# An antibody Fv against a polymerase beta nucleotidyltransferase domain

The target is a polymerase beta nucleotidyltransferase domain-containing protein from Saganbacteria, possibly just one domain of it. All structures and outcomes here come from a structural model and are plausible predictions, untested by experiment.

Target: MRSAMIADEKTIKNSIEFIKDKISPEKIYLFGSYAKGNPTAASDLDFLIIKTTTLPKHKRAWPLYSLDKSKKIGFPIGIDFIVYTPEEFNIQINEPNSLAGEVARTGKLLYERK

Starting design: VH: EVQLQQSGPELVKPGASVKMSCKASGYFFILHSIHWVKQKPGQGLEWIGFIFALINSIKYNEKFKGKATLTSDKSSSTAYMELSSLTSKDSAVYYCARLLSTEWDGGYWGQGTTLTVSS VL: DVLMTQTPLSLPVSLGDQASISCRSSQSLLNSNGETNLEWYLQKPGQSPKLLIYKVSNRYSGVPDRFSGSGSGTDFTLKISRVEAEDLGVYYCFQELDGLYTFGGGTKLEIK

This is the structural model for those sequences.
Amino acid sequence: MRSAMIADEKTIKNSIEFIKDKISPEKIYLFGSYAKGNPTAASDLDFLIIKTTTLPKHKRAWPLYSLDKSKKIGFPIGIDFIVYTPEEFNIQINEPNSLAGEVARTGKLLYERK
Amino acid sequence: EVQLQQSGPELVKPGASVKMSCKASGYFFILHSIHWVKQKPGQGLEWIGFIFALINSIKYNEKFKGKATLTSDKSSSTAYMELSSLTSKDSAVYYCARLLSTEWDGGYWGQGTTLTVSS
Amino acid sequence: DVLMTQTPLSLPVSLGDQASISCRSSQSLLNSNGETNLEWYLQKPGQSPKLLIYKVSNRYSGVPDRFSGSGSGTDFTLKISRVEAEDLGVYYCFQELDGLYTFGGGTKLEIK
């Protein structure tokens, strides 16, 4: 396993397409050190994904941790997928220390369904 | 449609600096690197560097470190290149380009900015 | 830095000829993902460069099948099976390795 690389443009774009193919989200945000512009080789790619669903939180990202993730993305380590519903995002955006609040302030919108 | 519209021709004196622009439209600006390429009259292409605004990633050809400075303004979807300490060797057409990065992404080039450095 | 040496510098042809253009890198272009990011561009007078071939051998959208790319490691070739007038201009190879990019010196395809 090679872990000395910072994810590049291709890896990020492949990640977006992988998420779209697996769960058909409404929105995808990048957050964390990559969104702030200061990633290291140890940094995770952090995605917050907005998807209307009735699944409980810990089951929503299951399709994204499939066996074909490494093939599709081409960069197999350090990717974190967090899935909120639109309602959860909108409620939590007003919480001072919430992830949704951080993403609203410093995150980067990568995809929005038309 | 994707377009890269570059700023107009520049005529400058040796020793000055110039800042040229590349305004992107028709796509999500921060998701695609903007590359800069030099071409002197009747000569080949030279890669200068790129800026990938999403993660603040900037890379330069070693030859152009100290000569070129790449920046961008996300709110206006515009990339900039500043060239410093100009000499006649800097007279060229400068292109900005969005290069192919995945099978789905098209490559797009600006029309070029002509820089003339003369005394 | 990777250097790209392109030959010939000038390639005079008659229309209908086969043309072959060579590009050689100073080091292998095979990256850690097992990919080779080597492209071919055509630039016609007064125009921006246009992509023909990506990843050594894949024709870009709209590129005629008379263009083919081949090679590996350090040696790469662009072939035109039957030169047409619209193919005249300057051809460049272009590589990426570890986020750094290099053009070859160019090959002018022109009429004898």
């Amino acid at each position: 396993m090679r872990s000395a690389m910072i994810a590049d443009e291709k890896t990020i774009k492949n990640s977006i397409e992988f998420i779209k193919d697996k769960i058909s989200p409404e929105k995808i945000y990048l957050f964390g050190s990559y969104a702030k512009g200061n990633p290291t080789a140890a940094s995770d790619l952090d995605f917050l994904i907005i998807k209307t669903t009735t699944l409980p939180k810990h089951k929503r990202a299951w399709p994204l941790y499939s066996l074909d993730k490494s093939k599709k993305i081409g960069f197999p380590i350090g990717i974190d997928f967090i899935v909120y519903t639109p309602e959860e995002f909108n409620i939590q955006i007003n919480e001072p220390n919430s992830l949704a609040g951080e993403v609203a302030r410093t995150g980067k919108l990568l995809y929005e369904r038309k | 449609e994707v377009q890269l519209q570059q700023s107009g021709p520049e005529l400058v004196k040796p020793g000055a600096s110039v800042k040229m622009s590349c305004k992107a439209s028709g796509y999500f600006f921060i998701l695609h690197s903007i590359h800069w390429v030099k071409q002197k009259p009747g000569q080949g292409l030279e890669w200068i560097g790129f800026i990938f605004a999403l993660i603040n990633s900037i890379k330069y050809n070693e030859k152009f470190k100290g000569k070129a400075t790449l920046t961008s303004d996300k709110s206006s979807s515009t990339a900039y290149m500043e060239l410093s300490s100009l000499t006649s060797k800097d007279s060229a057409v400068y292109y900005c380009a969005r290069l192919l990065s995945t099978e789905w992404d098209g490559g797009y080039w600006g029309q070029g900015t002509t820089l003339t450095v003369s005394s | 830095d990777v250097l790209m040496t392109q030959t010939p510098l000038s390639l005079p042809v008659s229309l209908g000829d086969q043309a072959s253009i060579s590009c050689r890198s100073s080091q292998s272009l095979l990256n850690s993902n097992g990919e080779t990011n080597l492209e071919w561009y055509l630039q016609k007078p007064g125009q921006s460069p246009k992509l023909l071939i990506y990843k050594v051998s894949n024709r870009y959208s709209g590129v005629p099948d008379r263009f083919s790319g081949s090679g590996s490691g350090t040696d790469f070739t662009l072939k035109i099976s039957r030169v047409e007038a619209e193919d005249l201009g300057v051809y460049y190879c272009f590589q990426e390795l570890d986020g750094l990019y290099t053009f070859g010196g160019g090959t002018k395809l022109e009429i004898k």

H: and L: mark the antibody's heavy and light chains, each numbered sequentially. Residues without a prefix belong to the target.

The Fv sits across a target helix and neighbouring strand residues. H:F28, H:I30, H:L31, H:F52, H:L54 and H:I55 cover a largely nonpolar surface that includes I12, I16, L30, Y34 and L110. On the helix, H:S33 and H:S101 hydrogen-bond to E9, H:W104 rests against E17, and salt bridges join H:D105 to K13 and L:E35 to K10.

Each trial is compared with the parent sequence, the best design so far.

## CDR-H1 and CDR-H2

Trial 1, H:I30E/H:H32D/H:S33R, is predicted to bind far worse. In the parent sequence, H:I30 lies against K108, H:H32 hydrogen-bonds to K13 and H:S33 to E9. The new charges look complementary to those partners, yet the model cannot place the variant reliably. Fit may matter more than charge here.

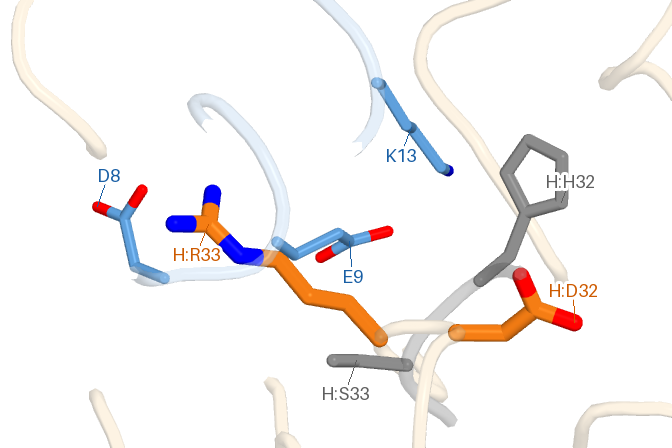
H:S33R and H:H32D near target D8, E9 and K13, with old side chains gray, new ones orange and target residues blue. Dashes in these pictures mark polar contacts in a single prediction; a bond that most other predictions lack is treated as absent in the text.

In trial 2, H:F52A/H:L54F/H:N56I sends computed binding sharply down. H:F52 covers E9 and I12, H:L54 nestles among I12, L30, K108 and L110, and H:N56 only grazes K36 and G37. No dependable pose remains. Removing one ring and crowding in another may spoil the fit, but the three changes cannot be separated.

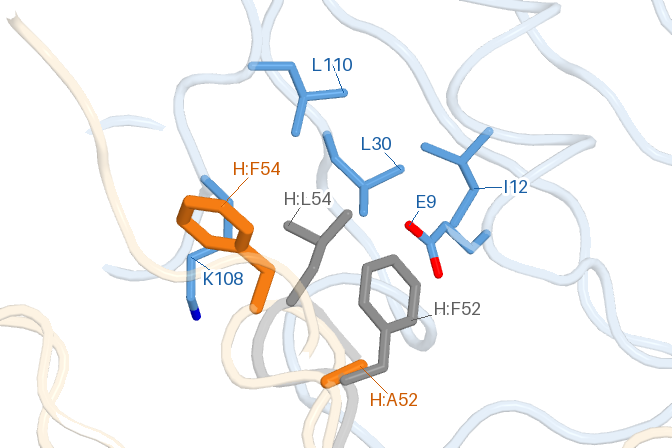
H:L54F and H:F52A laid onto the parent pose, with target E9, I12, L30, K108 and L110.

Trial 3 makes H:L54D alone, for a large predicted loss. The binding mode becomes uncertain. Aspartate probably pays heavily to shed water among I12, L30 and L110, even with K108 nearby.

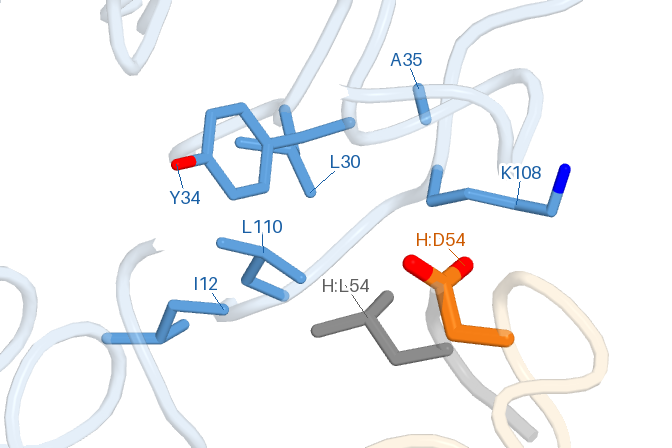
H:L54D laid onto the parent pose, with target I12, L30, Y34, A35, K108 and L110.

H:L31E, in trial 4, is far inferior by the score. The leucine touches I16 and L110 while its backbone hydrogen-bonds to K13. Glutamate yields no trustworthy pose, which suggests that this site also needs a nonpolar side chain.

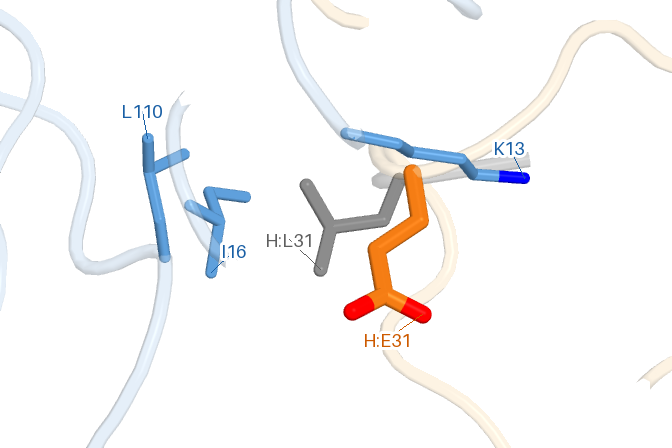
H:L31E laid onto the parent pose, with target K13, I16 and L110.

## The heavy-chain loops and CDR-L1

Trial 5, H:D105Y, is predicted to impair binding severely. This CDR-H3 aspartate pairs with K13, despite sitting near the like-charged E9. Tyrosine cannot form that salt bridge and adds bulk, and either could explain why the model finds no convincing placement.

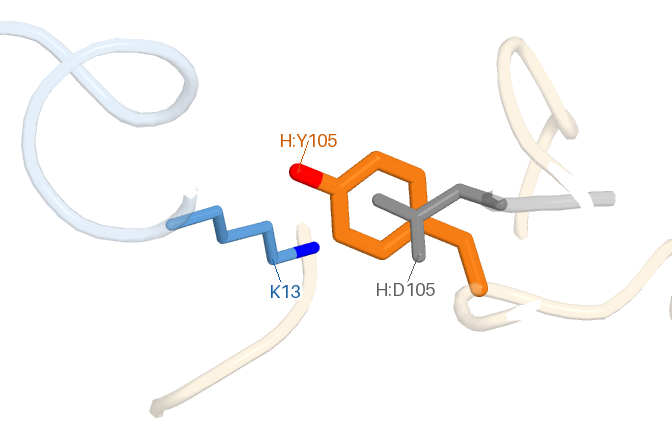
H:D105Y beside target K13.

With H:F28L/H:F52D/H:I55P in trial 6, computed binding falls steeply. The original residues contact L109 and L110, E9 and I12, and Y34, respectively, and the variant's pose is unresolved. Aspartate near E9 may be repelled and proline may distort CDR-H2, but neither is tested alone.

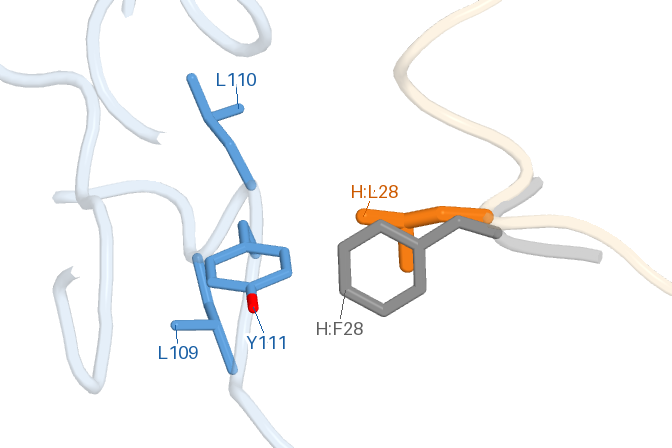
H:F28L laid onto the parent pose, with target L109, L110 and Y111.

Trial 7, H:L100K/H:T102I/L:N37D, brings a predicted gain. H:T102 touches only K13, whereas isoleucine lies against both K10 and K13, presumably along their hydrocarbon stems. L:D37 forms a salt bridge with K10 where asparagine has no lasting contact. H:100 makes no stable target contact as either residue. The credit belongs to the set, and all three enter the parent sequence.

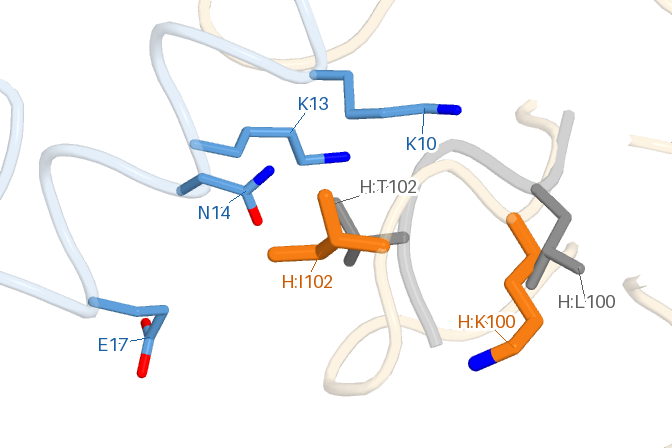
H:T102I and H:L100K, with target K10, K13, N14 and E17.

For trial 8, H:F52M is predicted to bind much worse. Methionine keeps the contact with E9 but loses I12. The broad, rigid ring seems to bridge the two in a way that a flexible chain does not.

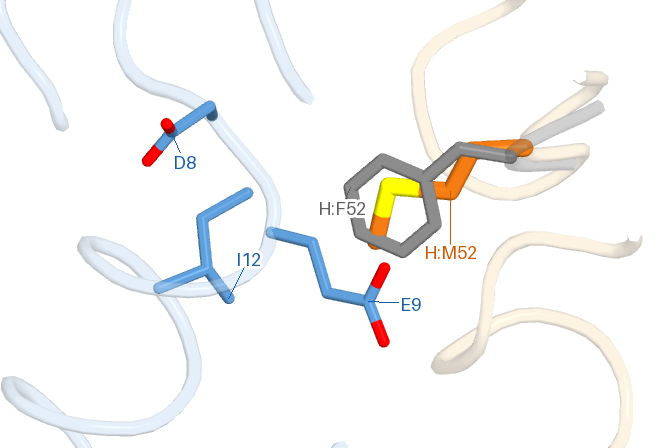
H:F52M beside target D8, E9 and I12.

Trial 9, H:G106D, leaves computed binding essentially unchanged. Neither residue engages the target consistently from this CDR-H3 position, and the parent sequence keeps glycine.

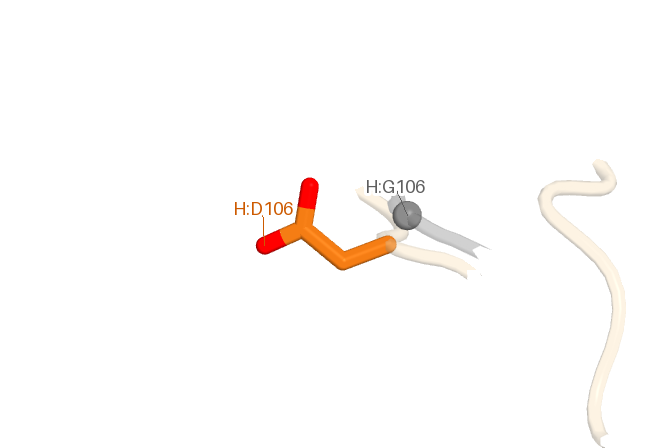
H:G106D, with no target residue close enough to be drawn.

Trial 10 takes H:F28L by itself and is superior by the score. Phenylalanine touches L109 and L110, while leucine touches only L110. The smaller side chain may sit more comfortably, though the contacts do not explain the gain. The change is kept, and it is an unlikely cause of the loss in trial 6.

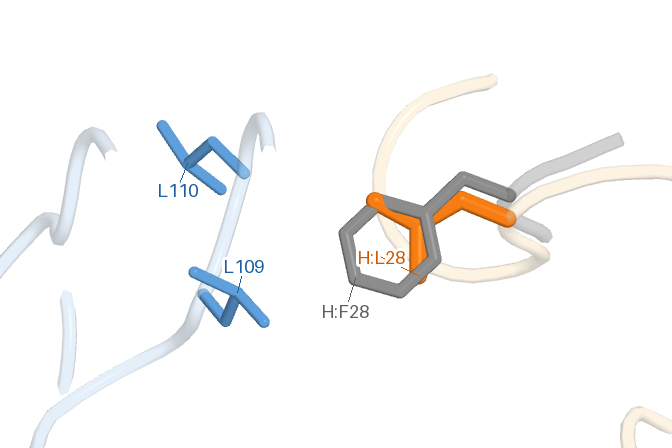
H:F28L beside target L109 and L110.

## CDR-H3 against the target helix

In trial 11, H:S101E gives a predicted loss. Serine hydrogen-bonds to K13, whereas glutamate merely brushes it, which may account for the decline. Elsewhere, framework residue H:K74 is no longer close to the like-charged K108, but any relief is insufficient.

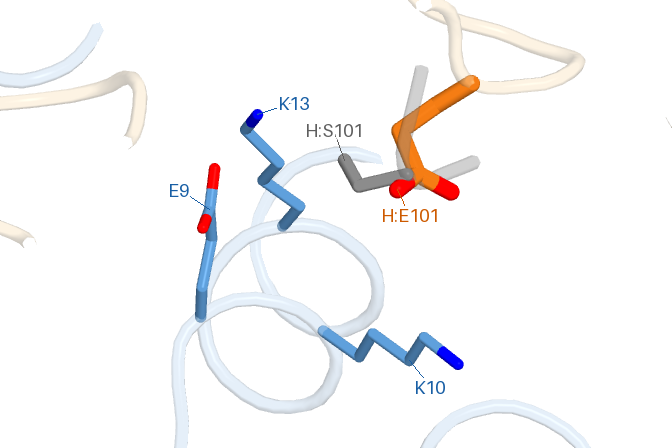
H:S101E near target E9, K10 and K13.

Trial 12, H:S101E/H:G106D/H:G107D, is predicted to improve binding. H:E101 again gives up serine's hydrogen bond, but now lies against E9 and K10, despite sharing the charge of E9. Neither aspartate holds a target contact. Elsewhere, H:L31 regains L110, H:I102 reaches N14, and H:N56 hydrogen-bonds to the backbone of G37.

Since H:S101E alone is a predicted loss and H:G106D is neutral on an earlier parent sequence, replacing both glycines may reshape the loop so that glutamate fits. H:G107D is never tested alone. All three changes are carried forward.

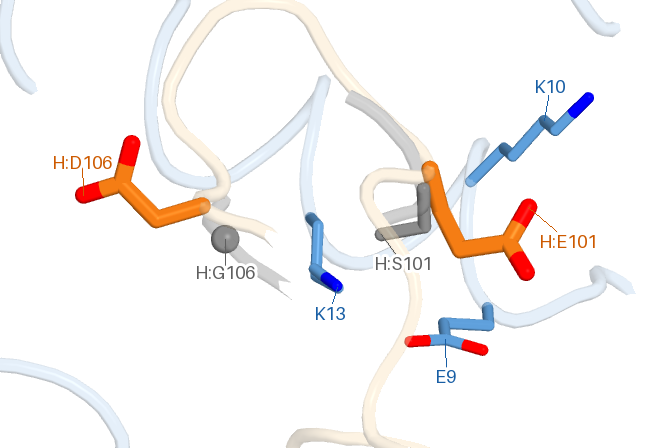
H:S101E and H:G106D, with target E9, K10 and K13.

## H:55 and the contacts along the helix

Trial 13, H:I55L/H:D105E/L:D37N, is predicted to bind far worse. H:L55 keeps Y34 and adds I12, and H:E105 preserves the salt bridge with K13, but L:N37 gives up the one with K10. H:F52 also loses I12, H:N56 its bond to G37, and H:E101 its packing against E9. These conservative changes together appear to shift the whole fit.

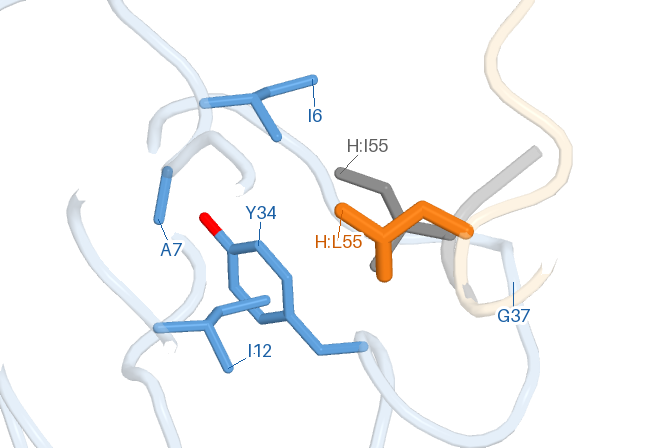
H:I55L among target I6, A7, I12, Y34 and G37.

Trial 14, H:L28N/H:I55L/H:I102N, produces a large predicted loss. H:N28 only skims L109 and L110, and H:N102 trades isoleucine's packing on K10, K13 and N14 for glancing contact with the latter two. H:L55 touches D8 as well as Y34. H:D105 gains packing against K13, while H:L31 loses it.

Once more H:F52 loses I12 and H:N56 loses G37. H:I55L is common to both trials and may disturb CDR-H2, though it is never isolated.

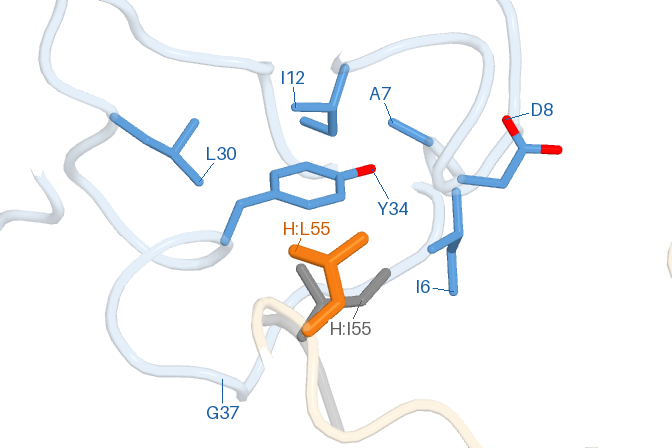
H:I55L among target I6, A7, D8, I12, L30, Y34 and G37.

## The resulting interface

The best design comes from trial 12 and carries H:F28L/H:L100K/H:S101E/H:T102I/H:G106D/H:G107D/L:N37D. It is predicted to bind far better than the start, with a confidently modelled interface. Target K10 now pairs with L:D37 and L:E96, and L:N33 rests against G74.

Final design: VH: EVQLQQSGPELVKPGASVKMSCKASGYLFILHSIHWVKQKPGQGLEWIGFIFALINSIKYNEKFKGKATLTSDKSSSTAYMELSSLTSKDSAVYYCARLKEIEWDDDYWGQGTTLTVSS VL: DVLMTQTPLSLPVSLGDQASISCRSSQSLLNSNGETDLEWYLQKPGQSPKLLIYKVSNRYSGVPDRFSGSGSGTDFTLKISRVEAEDLGVYYCFQELDGLYTFGGGTKLEIK

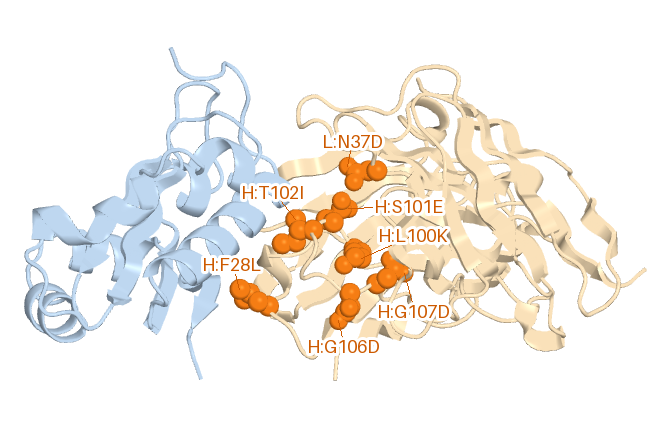
The whole final complex, with the target pale blue, the binder pale orange and side chains that differ from the start as orange spheres.

## What this target wants

The predictions favor nonpolar side chains over target I12, I16, L30 and L110: leucine at H:31 and H:54, phenylalanine at H:52, and leucine over phenylalanine at H:28. With less direct evidence, they favor keeping isoleucine at H:55 against Y34.

Along the helix, they favor acidic partners for the lysines, with H:D105 at K13 and L:D37 at K10, and H:I102 lying across both. H:H32 and H:S33 supply hydrogen bonds to K13 and E9. The support for L:D37, H:I102 and these two hydrogen-bonding residues comes from combined changes only. Glutamate at H:101 is favored only alongside the aspartates at H:106 and H:107.

The predictions argue against acids at H:31 or H:54, giving up the ring at H:52, tyrosine at H:105, and adding charges to CDR-H1 simply because an opposite charge lies nearby.